# Changes to an antibody Fv against a Streptomyces DUF5753 protein

The target was a DUF5753 domain-containing protein from Streptomyces.

Target sequence: MERKAARILDYSTNLVMGILQTEAYARAIFQGYFSRGEEEVIEGKVTARVRRRDVFDRDAPPYLWSILHEACLRTIVGSVEVMAGQLEYLLTAAASPHIKLQVMPFSAGAPAASTRPFTVLRFTGAPTVLYTETRVGGRMHDSARTVDAALDDYDLLRAHALSPDRSVTLLKTLLKEYRA

Starting Fv, numbered sequentially along each chain: VH: QVQLVQSGGEVKKPGASVKVSCKASGYDITQFAISWVRQAPGQGLEWMGWIRFKNGKTNYEQKFQGRVTMTTDTSTGTAYMELRSLTSDDTAVYYCARNISLFAKRGSTYWMDVWGQGTTVTVSS VL: DIQLTQSPDSLAVSLGERATINCKSSQSLSGNSKRLGALAWYQQKPGQPPKLLIYWGSIQASGVPDRFSGSGSGTDFTLTISSLQAEDVAVYYCQQSLQSPATFGGGTKVDIK

Folding the sequences together gives this model.
């Protein structure tokens, strides 16, 4: 019996977390992986990415804690216009009572730089799991030892990330830069 | 280009109904809701309700509950607002507007980023 | 229902001078972030639909000139036009949708002195 996550903790470095991606941002990513003649595949993947947000339309949506490395906010995906739309969406997300958004700044240094992206999923009445993305696909880890180590890593990341309010300030600054 | 184009102005007698259309284009309409807002002559803005293209779900302001019906036709990208049992107090410009929100769920905070040109409804005997 | 009270009802400002419009909410519009409030500002010129200027209290909508800024927290919010231009003559409305029904302020008319 599959269970839905009650809480999601995510650390993303190269790309904005998938559930927080705009359609234009997601399209630009998939266009970089596929040939021009694969438009139907690209549109299918974009649609699937956008539909992941439907989890937030349910009566008891999950709580999300998202830490985004400054690198993904400054890496131009698609165009400056695509990036501006993406940052605008992140600011809207930061205002949600169900979402905590922090930016990991470049100045945070080694702890952030040495930590690969990962996601922790917490459930009501089920064990916590760790999800990681590898070159050969995603992996789920459910051992208590592995999950506890990931939770400890996440606590360290929170401590080095900008506060939520300072993260909003940085996002506004970057948005203004992309609109210039 | 994101656009909302409304039907033309109408003159109605008291007790009649009016149905205003709003054709949405230039974006994925299934990801957004449409609000209806009216403005009586010389007065401010009054929110009437919203409808989602995705599933036809509505949220009506209480004073219009029972008199208003909002519908959509996703195949044509058109939203409709029908107001019944008109009185002279219903004389106004009626606007449709696209809601932008993080999620289309009822109770999500939203703003109206793109507006239709407005439809003038005059109710007189 | 959340009531929004704007002040002043009208104001006249010389070209190039600062215009300040206030919106007071009957309930707090602050969420989890102290830098963002659940309030928007709209501009409406005669014969035209409203145009979104500011949302989440302080975020400029796309294409809005830098002279328009929003600030405030809790129950008190401000729209500032730092250097009034001729094309800024309009009625300005605040709006919330934190709690259904969505409500607007009564409007503030801005004219050139």
């Amino acid at each position: 019996m599959e269970r839905k996550a009650a809480r999601i903790l995510d650390y993303s470095t190269n790309l904005v977390m998938g559930i927080l991606q705009t359609e234009a941002y997601a399209r630009a990513i998939f266009q970089g992986y596929f040939s021009r003649g694969e438009e139907e595949v690209i549109e299918g993947k974009v649609t699937a990415r956008v539909r992941r947000r439907d989890v937030f339309d349910r009566d008891a949506p999950p709580y999300l804690w998202s830490i985004l490395h400054e690198a993904c906010l400054r890496t131009i995906v698609g165009s400056v216009e695509v990036m501006a739309g993406q940052l605008e969406y992140l600011l809207t997300a930061a205002a949600s009572p169900h979402i905590k958004l922090q930016v990991m700044p470049f100045s945070a240094g080694a702890p952030a730089a040495s930590t690969r992206p990962f996601t922790v999923l917490r459930f009501t009445g089920a064990p916590t799991v760790l999800y990681t993305e590898t070159r050969v696909g995603g992996r789920m880890h459910d051992s208590a030892r592995t999950v506890d180590a990931a939770l400890d890593d996440y606590d360290l990341l929170r401590a080095h990330a900008l506060s939520p309010d300072r993260s909003v300030t940085l996002l506004k600054t970057l948005l203004k830069e992309y609109r210039a | 280009q994101v656009q909302l184009v409304q039907s033309g102005g109408e003159v109605k007698k008291p007790g009649a109904s009016v149905k205003v259309s709003c054709k949405a284009s230039g974006y994925d309409i299934t990801q957004f809701a449409i609000s209806w807002v009216r403005q009586a002559p010389g007065q401010g803005l009054e929110w009437m309700g919203w409808i989602r293209f995705k599933n036809g779900k509505t949220n009506y302001e209480q004073k219009f509950q029972g008199r208003v019906t909002m519908t959509t036709d996703t195949s044509t990208g058109t939203a409709y607002m029908e107001l019944r049992s008109l009185t002279s107090d219903d004389t106004a410009v009626y606007y449709c507007a696209r809601n932008i929100s993080l999620f289309a769920k009822r109770g999500s905070t939203y703003w109206m980023d793109v507006w239709g040109q407005g439809t003038t409804v005059t109710v007189s005997s | 229902d959340i009531q929004l009270t704007q002040s002043p009802d009208s104001l006249a400002v010389s070209l190039g001078e600062r215009a300040t419009i206030n919106c007071k909410s009957s309930q707090s519009l602050s969420g989890n972030s102290k830098r963002l409030g659940a309030l928007a500002w709209y501009q409406q010129k005669p014969g035209q639909p409203p145009k979104l200027l500011i949302y989440w209290g302080s975020i400029q909508a796309s294409g809005v000139p830098d002279r328009f800024s929003g600030s405030g927290s809790g129950t008190d919010f401000t729209l500032t036009i730092s250097s009034l231009q001729a094309e800024d003559v309009a009625v300005y409305y605040c709006q919330q949708s934190l709690q259904s029904p969505a409500t607007f302020g009564g409007g503030t008319k801005v004219d050139i002195k």

All structures were computed, and each effect on binding reflects a model's judgment of the interface rather than a measurement.

Mutant 1. Heavy Lys105Arg, light Asn32Tyr and light Ile59Val together gave a large predicted loss against the starting design. Heavy Lys105 had packed against target Asp57 and Arg58, and light Ile59 against target Leu91, while light Asn32 only grazed the target. The mutant could not be placed reliably, and no single change could be blamed.

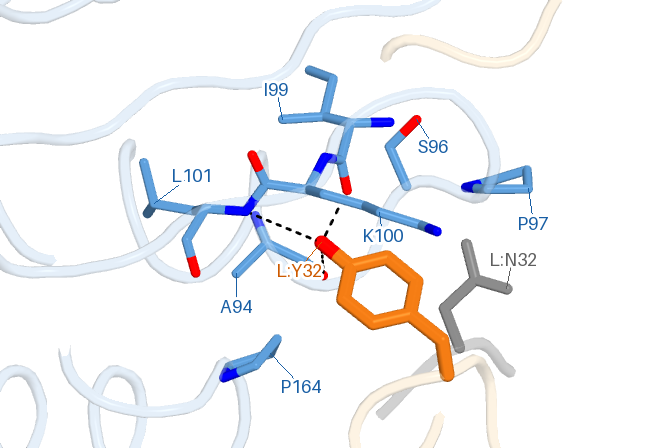
Light Asn32Tyr near target Ser96, Pro97 and Lys100, with the old side chain gray, the new one orange and target residues blue. Each close-up shows one of several predicted models, with close polar atoms joined by dashes; the text goes by what most predictions agree on, which may be fewer bonds.

Mutant 2. Light Ser33Thr, in CDR-L1, was predicted to improve binding and became the running best. Serine had hydrogen-bonded to target Asp165; threonine packed against target Pro164, plausibly helped by its extra methyl group. Neighboring light Asn32 gained contacts with target Pro97 and the Ile99 backbone.

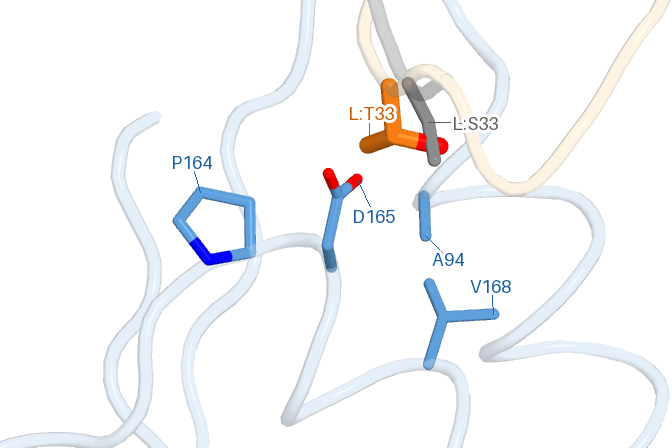
Light Ser33Thr beside target Pro164 and Asp165.

Mutant 3. Light Leu36Val, Tyr55Phe and Ser58Asn were expected to hurt greatly. Leucine had covered target Ala94, Ala95 and Val168, while tyrosine and serine hydrogen-bonded to target Glu88 and Lys172, respectively. No dependable pose emerged. Valine's shorter reach and phenylalanine's missing hydroxyl were both possible causes.

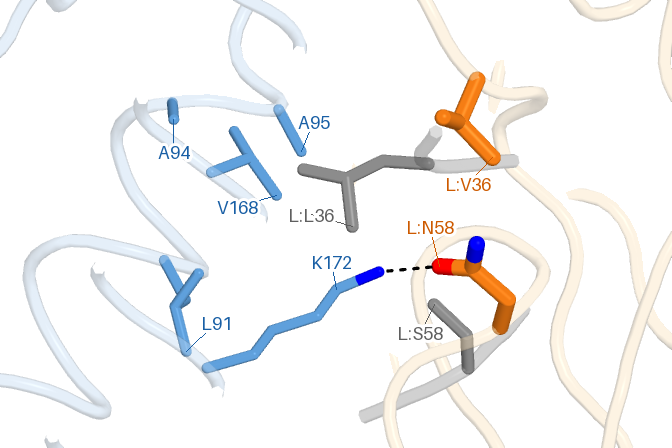
Light Leu36Val and Ser58Asn with target Ala94, Ala95, Val168 and Lys172.

Mutant 4. Heavy Phe103Tyr with light Ser62Arg was predicted to impair binding severely. The CDR-H3 phenylalanine had lain against target Leu20, Phe56, Tyr89, Ala93 and Ile99. The new pose was uncertain, but a hydroxyl may have suited that hydrophobic patch poorly, or arginine may have repelled nearby target Arg179.

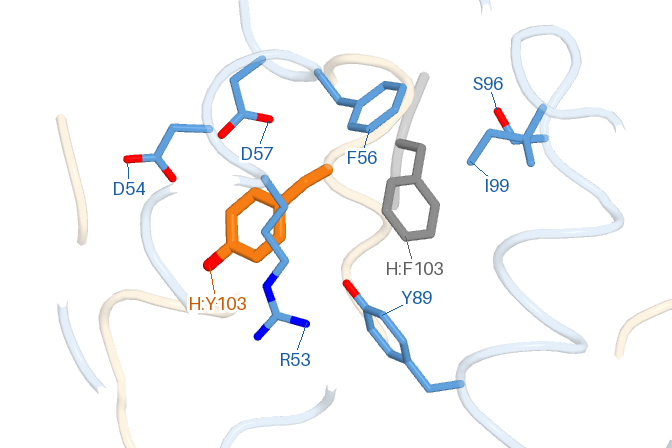
Heavy Phe103Tyr, overlaid on the earlier design's pose, near target Phe56, Tyr89 and Ile99.

Mutant 5. Heavy Trp111Phe, light Arg35Ser and light Gly37Gln produced a predicted gain and were carried forward. Light Arg35 had packed against target Asp165 and Val168; serine kept the Val168 contact and hydrogen-bonded through its backbone to target Lys172. The other two positions made no lasting target contact, though they may have shaped the loops. Heavy Thr30 and Gln31 also gained hydrogen bonds to target Arg51 and Asp54, respectively.

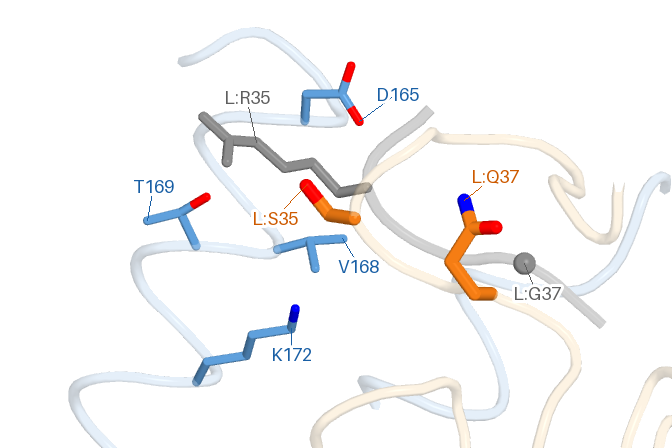
Light Arg35Ser and Gly37Gln near target Asp165, Val168 and Lys172.

Mutant 6. Light Thr33Ser, Ser58Lys and Ser62Gly brought a large predicted loss. Light Thr33, by then bonded to target Asp165, reverted to the less favored serine. Light Ser58 had bonded to target Lys172, which a second lysine might repel, although the unresolved pose left this conjectural.

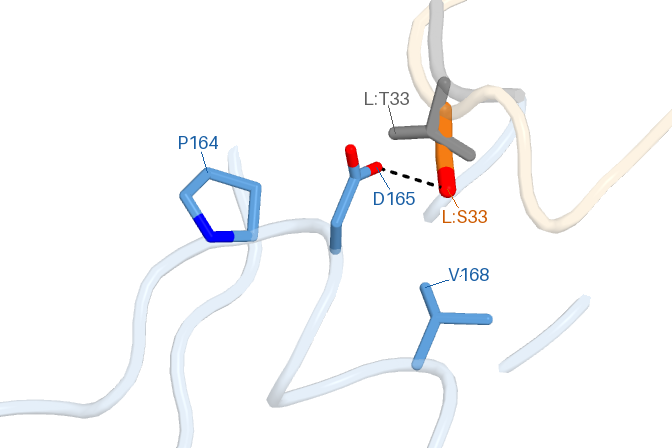
Light Thr33Ser beside target Pro164, Asp165 and Val168.

Mutant 7. Heavy Arg106Pro left predicted binding about the same and was not kept. Arginine's salt bridge to target Asp59 vanished, as did one between heavy Asp28 and target Arg51. Both therefore seemed dispensable, as exposed salt bridges often are.

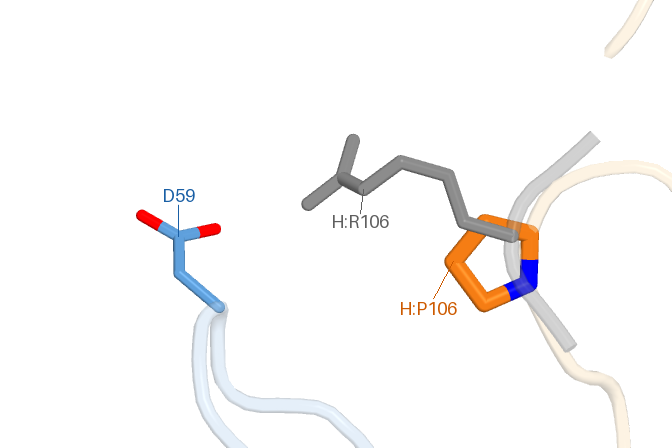
Heavy Arg106Pro near target Asp59.

Mutant 8. Light Ser62Phe was predicted to be neutral, so the running best stood. Both side chains merely brushed target Arg179, suggesting that the ring found little to pack against. Heavy-chain bonds to target Arg51 and Asp54 disappeared without evident cost.

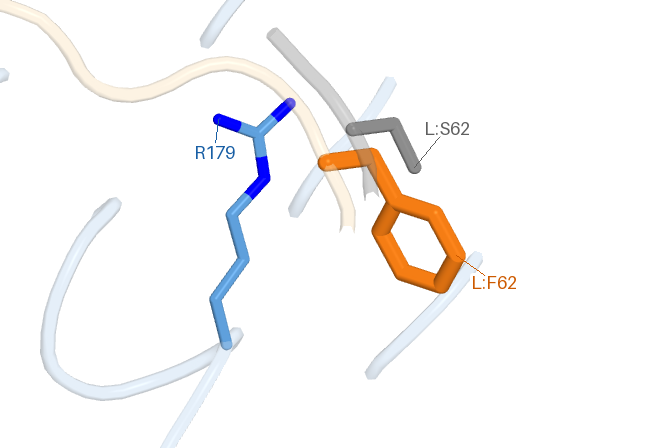
Light Ser62Phe near target Arg179.

Mutant 9. Light Thr33Ile, Leu36Gly and Ser58Asn were expected to hurt badly. Isoleucine lacked the hydroxyl that had been available to target Asp165, glycine removed the side chain covering target Ala94, Ala95 and Val168, and asparagine replaced a partner of target Lys172. Without a credible pose, their shares remained unknown.

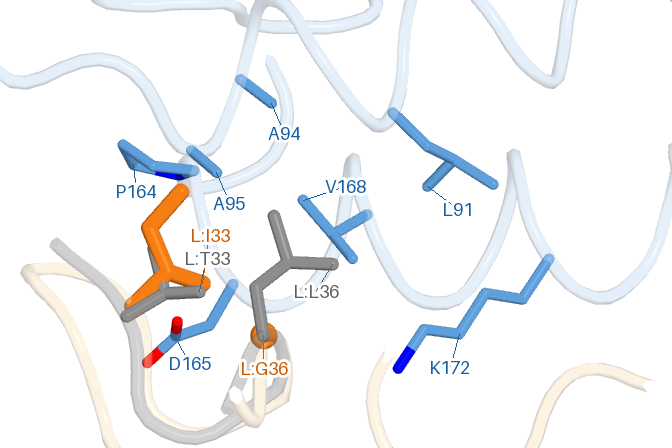
Light Thr33Ile and Leu36Gly with target Ala94, Ala95, Asp165 and Val168.

Mutant 10. Light Leu36Arg alone caused a large predicted loss. Leucine's nonpolar partners, target Ala94, Ala95 and Val168, offered nothing to balance a charge, and the mutant found no reliable placement. Together with the valine and glycine mutants, this suggested a need for a hydrophobic side chain of about leucine's size.

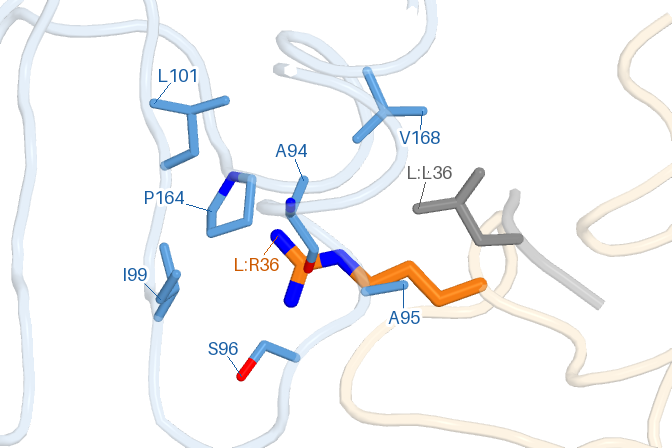
Light Leu36Arg among target Ala94, Ala95 and Val168.

Mutant 11. Heavy Leu102Trp, heavy Phe103Met and light Ala61Met made no appreciable predicted difference and were dropped. Tryptophan traded leucine's contact with target Thr92 for Arg53 and added a hydrogen bond to target Tyr89. Heavy Met103 retained only target Phe56 and Ala93, so gains and losses may have canceled. Light position 61 stayed marginal to target Arg179.

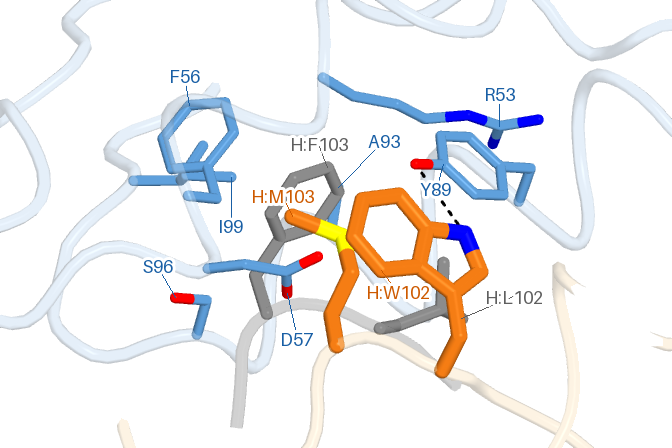
Heavy Leu102Trp and Phe103Met with target Arg53, Phe56, Tyr89 and Ala93.

Mutant 12. Light Ile59Val, in CDR-L2, was expected to help and became the running best. Valine kept isoleucine's packing against target Lys172 but lost Leu91, while light Ser35 gained a backbone hydrogen bond to target Asp165. Heavy Asp28 lost its salt bridge and lay near target Glu23, a like charge. These contacts did not clearly explain the gain, but the result suggested that the other changes had driven mutant 1's loss.

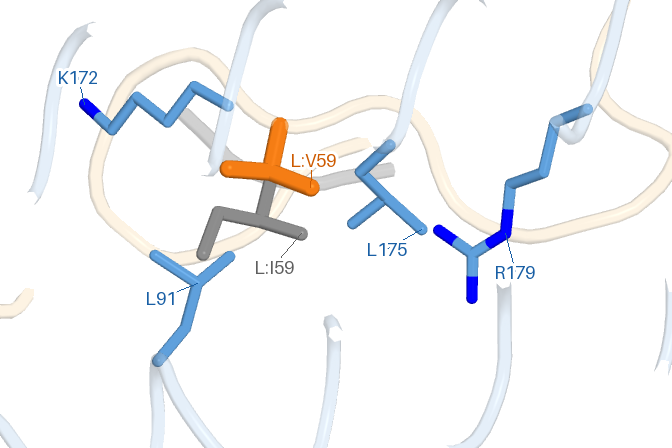
Light Ile59Val with target Leu91 and Lys172.

Mutant 13. Heavy Asp28Asn and Ser101Gln yielded a predicted gain, and both were kept. In CDR-H1, neutral asparagine replaced the like-charge pairing with a hydrogen bond to target Glu23. In CDR-H3, serine had scarcely reached target Thr92, whereas the longer glutamine packed against target Tyr89. Either could have contributed.

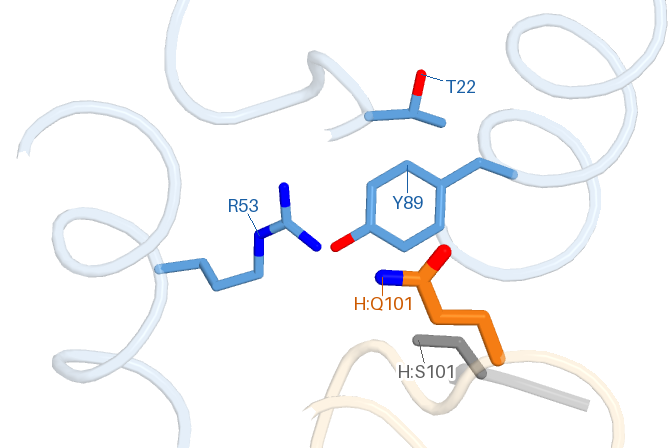
Heavy Ser101Gln near target Arg53 and Tyr89.

Mutant 14. Heavy Asn28Trp, light Ser35Thr and light Tyr55Leu were predicted to impair binding. Tryptophan exchanged the hydrogen bond to target Glu23 for packing against Glu23 and Val50. Threonine lost serine's bonds to target Asp165, Thr169 and Lys172, perhaps because its branch fitted poorly. Leucine lost tyrosine's bonds to target Glu88 and Arg179. New packing apparently failed to offset these polar losses.

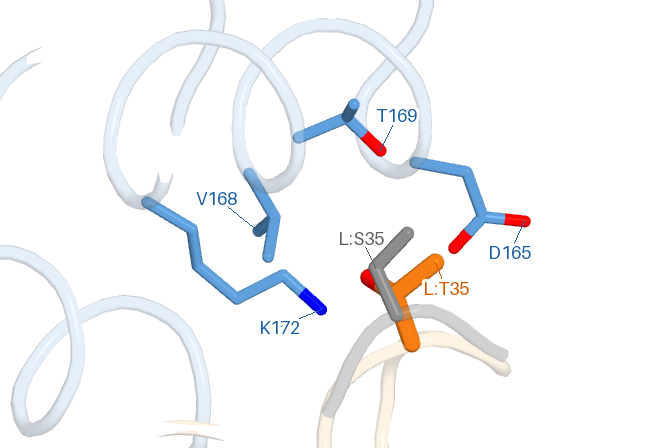
Light Ser35Thr with target Asp165, Val168, Thr169 and Lys172.

Mutant 15. Heavy Phe103Ile, heavy Tyr110Thr and light Ser58Asp were predicted to improve binding and were adopted. Isoleucine kept target Phe56, Tyr89, Ala93 and Ile99, giving up Leu20. Heavy position 110 had no sustained target contact before or after. Aspartate turned serine's hydrogen bond with target Lys172 into a salt bridge, a plausible but unisolated source of the gain.

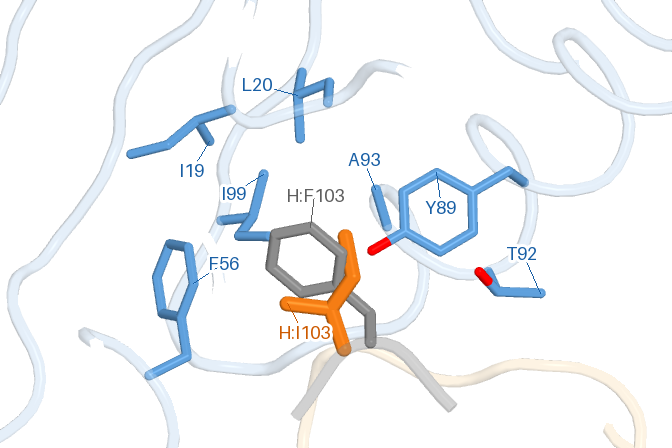
Heavy Phe103Ile among target Leu20, Phe56, Tyr89, Ala93 and Ile99.

Mutant 15 was the best design overall, with a confidently modeled interface and a large predicted gain over the start. It carried heavy Asp28Asn, Ser101Gln, Phe103Ile, Tyr110Thr and Trp111Phe, with light Ser33Thr, Arg35Ser, Gly37Gln, Ser58Asp and Ile59Val.

Final sequence: VH: QVQLVQSGGEVKKPGASVKVSCKASGYNITQFAISWVRQAPGQGLEWMGWIRFKNGKTNYEQKFQGRVTMTTDTSTGTAYMELRSLTSDDTAVYYCARNIQLIAKRGSTTFMDVWGQGTTVTVSS VL: DIQLTQSPDSLAVSLGERATINCKSSQSLSGNTKSLQALAWYQQKPGQPPKLLIYWGDVQASGVPDRFSGSGSGTDFTLTISSLQAEDVAVYYCQQSLQSPATFGGGTKVDIK

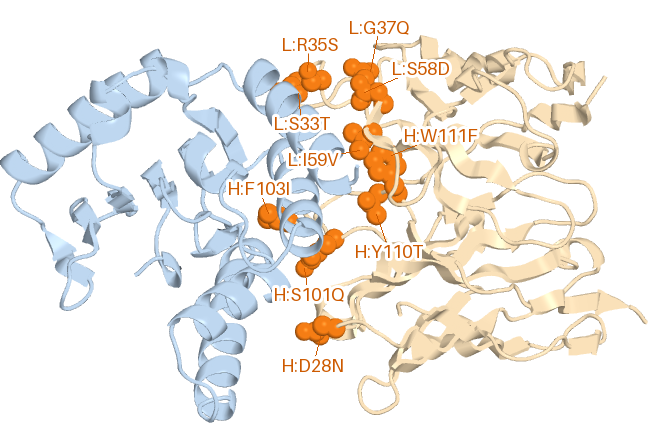
The whole final complex, with the target pale blue, the binder pale orange and side chains differing from the start as orange spheres.

The predictions favored hydrophobic side chains at two sites on this largely helical surface: light Leu36 against target Ala94, Ala95 and Val168, and heavy Ile103 or Phe103 against target Phe56, Tyr89, Ala93 and Ile99. Single changes also supported threonine at light 33 and valine at light 59.

Around these, the favored designs matched the target's polar groups: small light Ser35 at target Asp165 and Thr169, light Tyr55 at target Glu88 and Arg179, light Asp58 at target Lys172, and neutral heavy Asn28 at target Glu23. Heavy Gln101 reached target Tyr89. Support for these came from combined changes, and heavy Lys54, salt-bridged to target Asp54 and Asp57, was never varied.

The predictions argued most directly against arginine at light 36. Less certainly, they disfavored shrinking that leucine, adding a hydroxyl at heavy 103, branching light 35, removing the light Tyr55 hydroxyl, or placing asparagine or lysine at light 58.